# Side-chain changes in a minibinder against an Enterococcus DUF86 protein

The target is a DUF86 domain-containing protein from Enterococcus.

Target sequence: MNSDKTNQTLREIVACCQNIQQLIEYFGDNPTIFVQTNEYICAVIGQCMFLRDLVRFSLPYQWKQDHQEVVWIRVVRICNMCAHPYKNRLNLFRLWFFIKCDIPVLVAFCQKFLAQKK

Starting sequence of the 75-residue minibinder: DIKFIPDPDSDNVYASAKIRINGHPATILAVPADDPGLGTQYEIFVELPDRIIKGRAPDRKALRELVRALRRNLR

Nothing here is measured: every structure and outcome comes from a predictive model.

## D11N/P32R

D11N/P32R is predicted to be a large regression from the starting design, which remains the incumbent, or best design so far. Beforehand, binder D11 grazes target N80 and N88 from a loop, and binder P32, on strand 2, rests against target R77. The variant has no reliable pose. Placing an arginine beside R77 may cause repulsion, but the two changes cannot be separated.

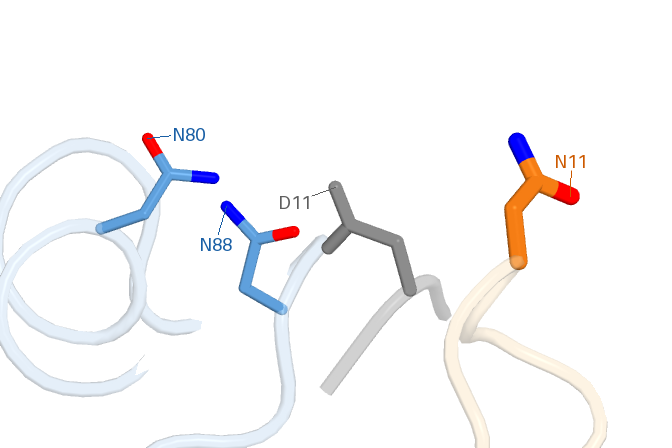
D11N laid onto the earlier pose, with the old side chain gray, the new one orange, and target N80 and N88 blue. Throughout, dashed lines are the polar contacts of just the one model drawn; the text follows the consensus of the predictions, so the two can differ.

## T27W/L29F

Upon T27W/L29F, the complex is predicted to form far more readily, and this variant becomes the incumbent. On binder strand 2, T27 has no steady contact, whereas W27 lies against target F93 and F97. Binder L29 meets target N91 and R94, while F29 meets F93, R94 and F97.

Binder F45 and I52 also reach target C101, although binder N12 loses its hydrogen bonds to target R77 and R94. Together, the larger rings probably cover the target's aromatic helix surface well enough to outweigh that loss.

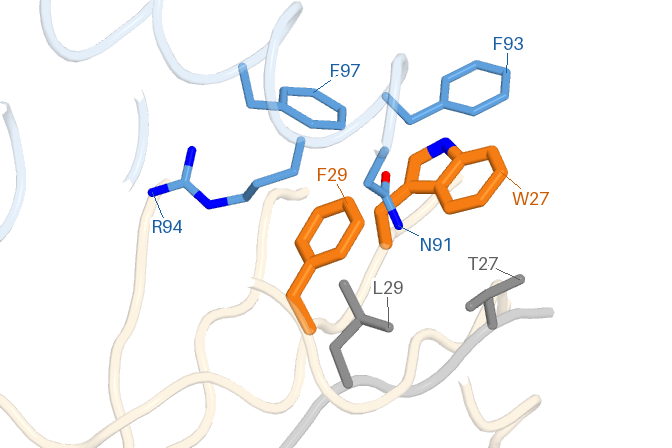
T27W and L29F with target N91, F93, R94 and F97.

## W27Y

Set against the incumbent, W27Y is predicted to be better and is carried forward. The tyrosine keeps the contacts with target F93 and F97 and adds target L90, which binder F29 now also reaches. Binder V13 loses touch with target R94. The smaller ring may let this part of the strand settle closer to the loop bearing L90.

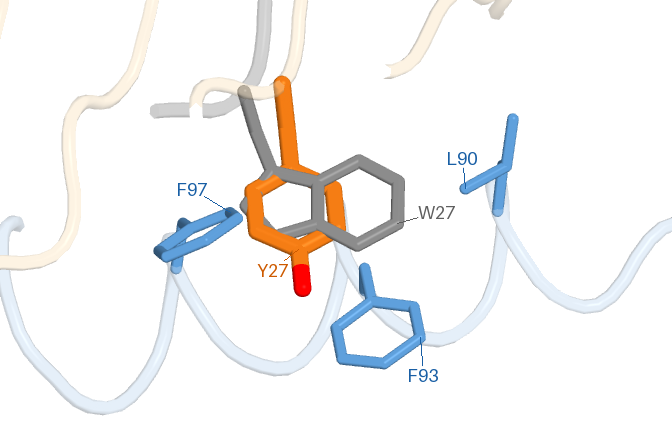
W27Y with target L90, F93 and F97.

## D9S/Y27W

D9S/Y27W is expected to give a poorer binder than the incumbent and is set aside. Binder D9 has no steady contact, and S9 only brushes target N88 and R89. Binder W27 retains target F93 and F97 but gives up L90. Because this reverses the preceding gain, position 27 is the likelier cause.

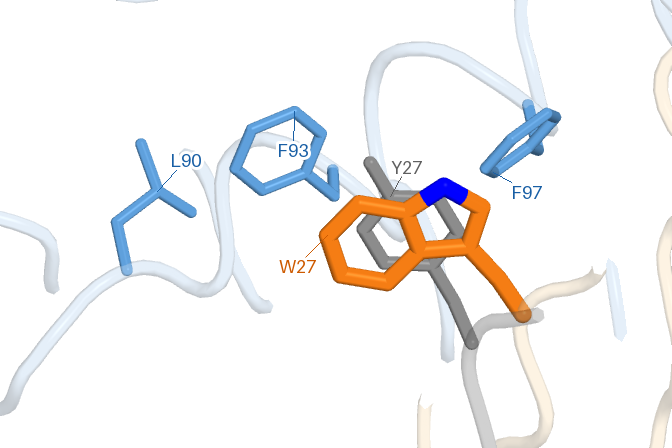
Y27W with target L90, F93 and F97.

## D9S/R60E

In the D9S/R60E variant, predicted binding is about as strong as in the incumbent, which stays. Neither binder position, 9 in a loop or 60 on helix 1, contacts the target steadily before or after. Their apparent tolerance supports attributing the previous setback to Y27W.

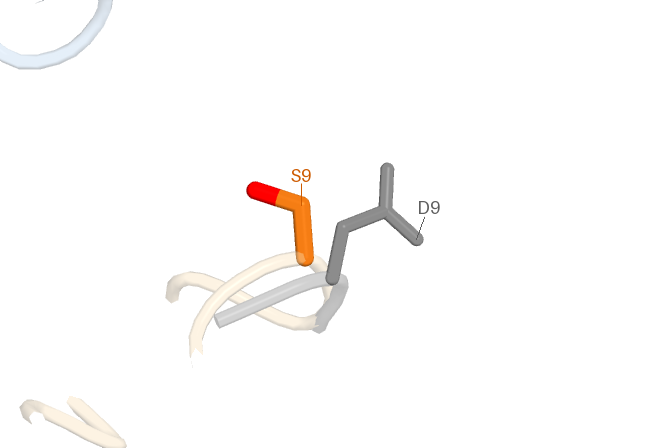
D9S, with no target residue near enough to be drawn.

## D34W

Taken alone, D34W is predicted to make the binder hold the target far less tightly, and it is dropped. In the incumbent, binder loop residue D34 lies against target R74 and forms a salt bridge with it. With tryptophan there, no dependable pose emerges. The lost negative charge, the added bulk or both could be responsible.

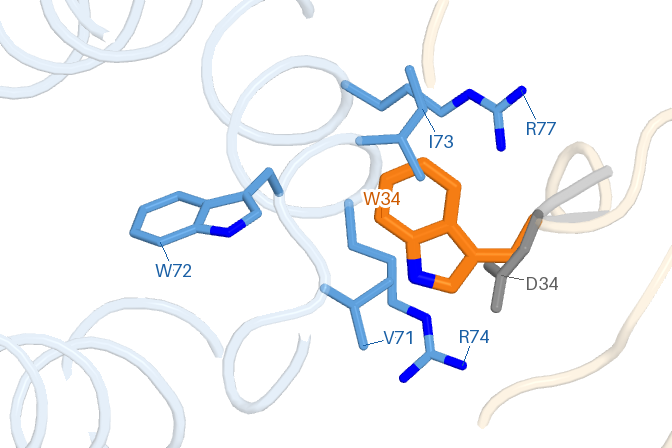
D34W laid onto the earlier pose, with target V71, W72, I73, R74 and R77.

## Y27T/R60E

Y27T/R60E marks a large predicted step back from the incumbent. Binder Y27 covers target L90, F93 and F97, while binder R60 has no steady partner, and the variant cannot be placed with confidence. Since R60E appears harmless alongside D9S, suspicion falls on threonine, which is probably too short to cover this hydrophobic patch.

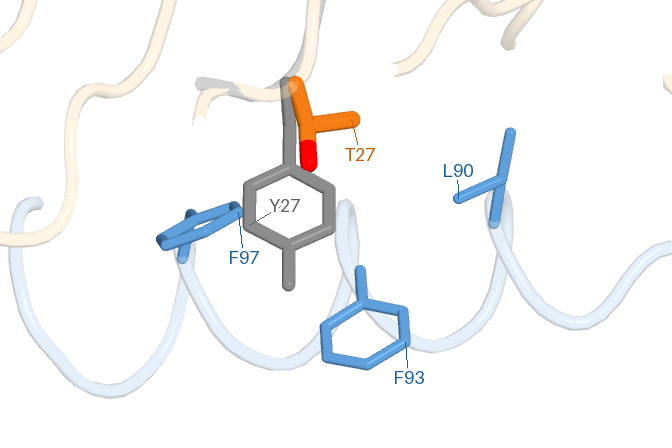
Y27T laid onto the earlier pose, with target L90, F93 and F97.

## Y27F/E43P

With Y27F/E43P, the modelled complex forms far less readily, and the incumbent stands. No trustworthy pose remains. Phenylalanine preserves the ring that faces target L90, F93 and F97, removing only a hydroxyl. Proline removes the salt bridge from binder E43 to target R94 and may also distort strand 3, since it lacks a backbone NH. E43P is the more plausible cause, though it is not isolated.

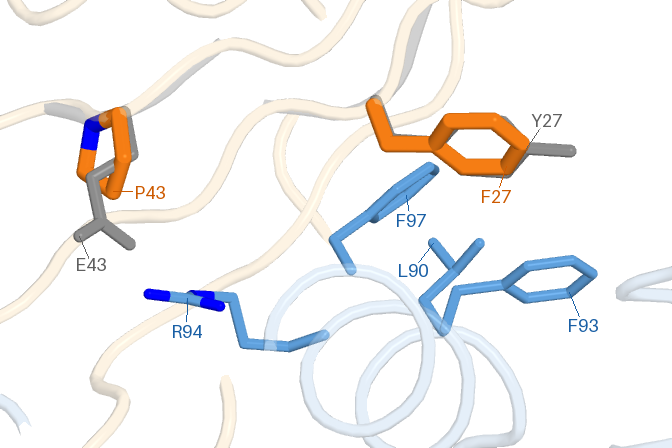
Y27F and E43P laid onto the earlier pose, with target L90, F93, R94 and F97.

## D7Q/N12F/Y27W

Compared with the incumbent, D7Q/N12F/Y27W is computed to be better, and all three changes are kept. Binder N12 touches target R77 and M81, and F12 extends this to R74, I78 and R94. A phenyl ring suits such a site, where nonpolar side chains lie among the aliphatic stems of arginines.

Binder Q7 keeps the hydrogen bond that D7 makes to target N91 and adds the backbone of target N88, while binder S10 gains a hydrogen bond to the backbone of target R89. Binder W27 again forfeits target L90. Given the earlier preference for tyrosine, the two loop changes probably supply the gain, in unknown shares.

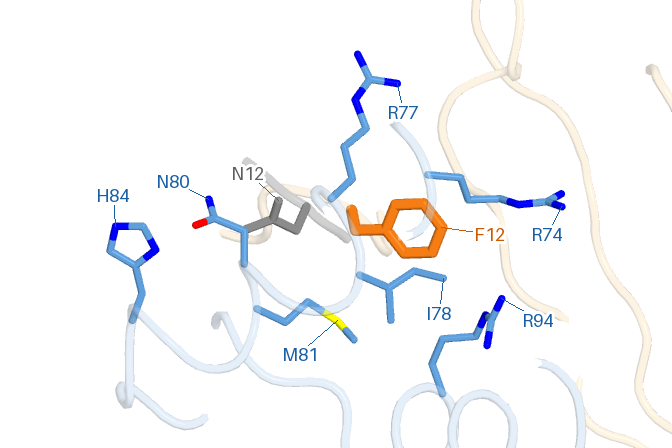
N12F with target R74, R77, I78, N80, M81, H84 and R94.

## D9G/E43F

D9G/E43F is expected to make a far poorer binder than the incumbent and is discarded. Binder D9 only skims target N88 and R89, whereas binder E43 pairs with target R94. The variant yields no reliable pose. Loss of the salt bridge is a reasonable explanation, although glycine may also loosen the loop.

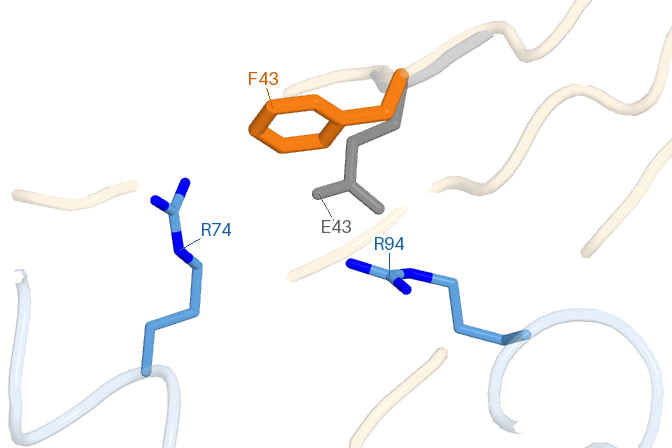
E43F laid onto the earlier pose, with target R74 and R94.

## R20T/E47Q

In the R20T/E47Q variant, the predicted association is stronger, making it the new incumbent. Binder position 20, on strand 1, has no steady contact with either side chain. On strand 3, binder E47 rests on target P31, while Q47 merely grazes target F97. These contacts do not explain the improvement.

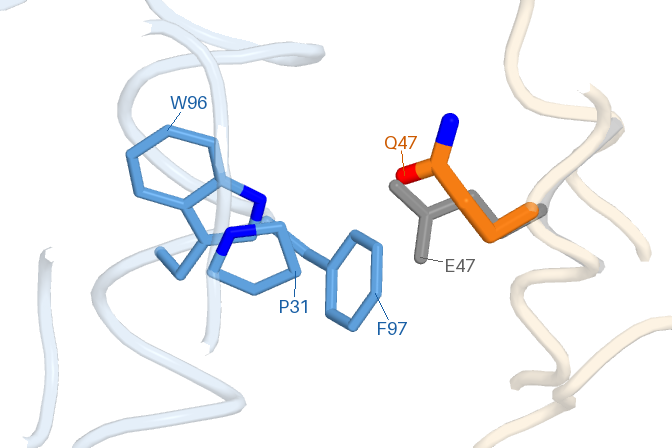
E47Q with target P31, W96 and F97.

## Q7P/S10D/F12D

Taken as a whole, Q7P/S10D/F12D is predicted to bind far less tightly than the incumbent and is not kept. Binder Q7 hydrogen bonds to target N91 and the backbone of N88 and R89, but P7 barely reaches N88. S10D trades a hydrogen bond to the target R89 backbone for one to N91.

Binder D12 only brushes target R77, M81 and R94, in the site that F12 fills. Nearby arginines do not seem to make an acid a substitute for the ring, though any of the three changes may contribute.

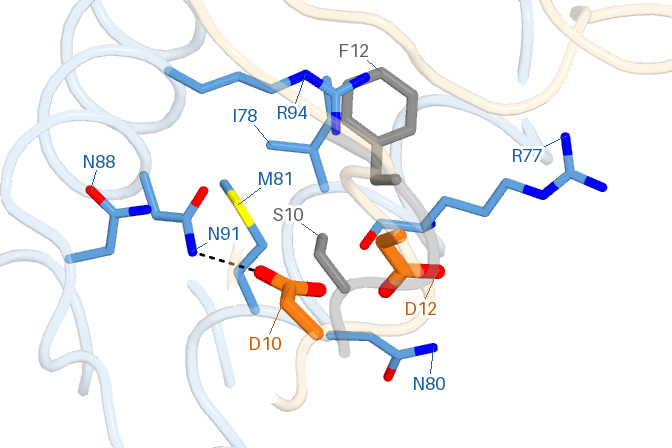
F12D and S10D with target R77, I78, N80, M81, N88, N91 and R94.

## F29Y/E43G

F29Y/E43G is a large computed regression from the incumbent. Beforehand, binder F29 sits against target N91, F93, R94 and F97, and binder E43 forms salt bridges with target R74 and R94. Afterwards the pose is uncertain. Glycine removes the charge pairing and tends to weaken strands, while the tyrosine hydroxyl may be costly to bury.

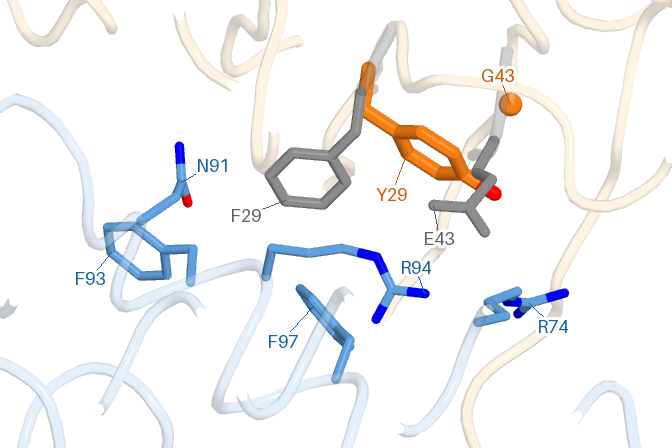
F29Y and E43G laid onto the earlier pose, with target R74, N91, F93, R94 and F97.

## S10E/F29G/E43H

Upon S10E/F29G/E43H, the complex is predicted to form far less readily, so the incumbent remains. The binder loses the serine that bonds to the target R89 backbone, a ring facing target F93 and F97, and the acid paired with target R74 and R94. With no dependable pose and several losses at once, no single change can be blamed.

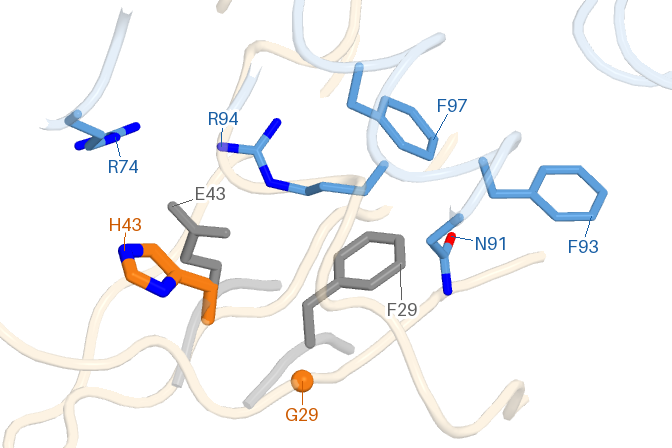
F29G and E43H laid onto the earlier pose, with target R74, N91, F93, R94 and F97.

## F45L

Relative to the incumbent, F45L is predicted to be far worse and is dropped. From strand 3, binder F45 contacts target R94, F97 and C101, whereas L45 retains only F97. This isolated change suggests that hydrophobicity alone is insufficient here, and that the reach and flat face of the ring matter.

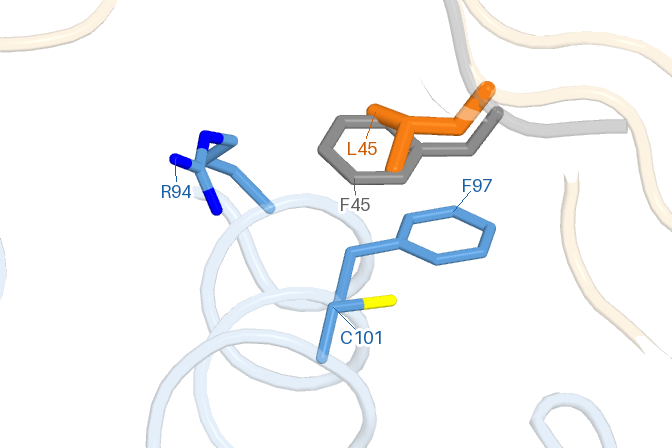
F45L with target R94, F97 and C101.

## S10Y/Q47Y

S10Y/Q47Y is expected to yield a far weaker binder than the incumbent, which stays. Binder S10 hydrogen bonds to the backbone of target R89, and binder Q47 lightly touches target F97. With tyrosines at both positions, the binder has no confident placement. A large ring may not fit where serine approaches the target loop, but an effect at position 47 cannot be excluded.

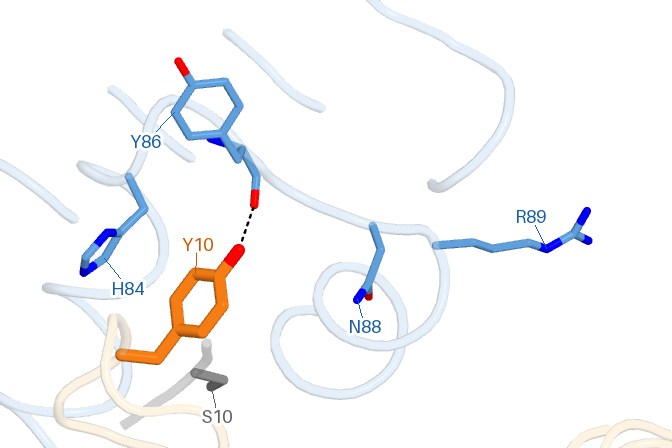
S10Y laid onto the earlier pose, with target H84, Y86, N88 and R89.

## D11E/F12L

In the D11E/F12L variant, modelled binding is weaker than in the incumbent, and neither change is kept. Binder L12 retains target R77, I78 and M81 but falls short of R74 and R94. Binder E11 loses the faint contacts of D11 with target N80 and R89. The backbone of binder A33 gains a hydrogen bond to target R77, while binder S10 loses its bond to target R89. Less complete filling of the site around position 12 plausibly contributes.

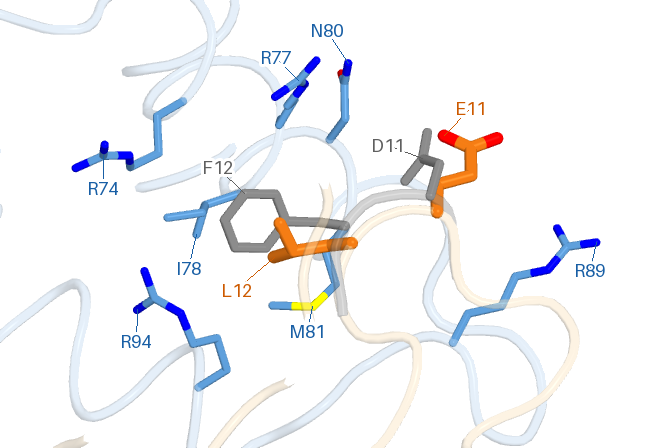
F12L and D11E with target R74, R77, I78, N80, M81, R89 and R94.

## The resulting design

The best design overall is the R20T/E47Q variant, which carries D7Q/N12F/R20T/T27W/L29F/E47Q relative to the start. It is predicted to bind far better than the starting design, and its interface is modelled with confidence.

Final sequence: DIKFIPQPDSDFVYASAKITINGHPAWIFAVPADDPGLGTQYEIFVQLPDRIIKGRAPDRKALRELVRALRRNLR

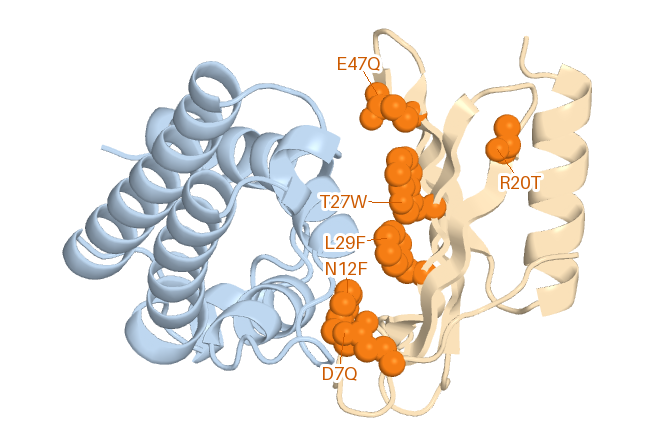
The final complex, with the target pale blue, the binder pale orange and the side chains that differ from the start as orange spheres.

## What this target wants from a binder

The predictions favor aromatic rings at binder positions 27, 29 and 45, covering the helical surface formed by target F93, R94, F97 and C101, with binder I52 alongside. Phenylalanine far outperforms leucine at 45. At 27, tyrosine beats tryptophan in direct comparison, although it is untested with the final loop. That binder loop does best with phenylalanine at 12, against target I78, M81 and the surrounding arginines, and with Q7 and S10 hydrogen bonding to the target backbone at N88 and R89.

The predictions also favor acids facing the target's arginines: binder D34 for R74, and binder E43 for R74 and R94. Every variant lacking E43 fares far worse, though each carries another change too. They argue against removing these acids or replacing the interface rings with small or aliphatic side chains. Less certainly, they also disfavor bulk at binder position 10 and a positive charge at binder position 32, beside target R77.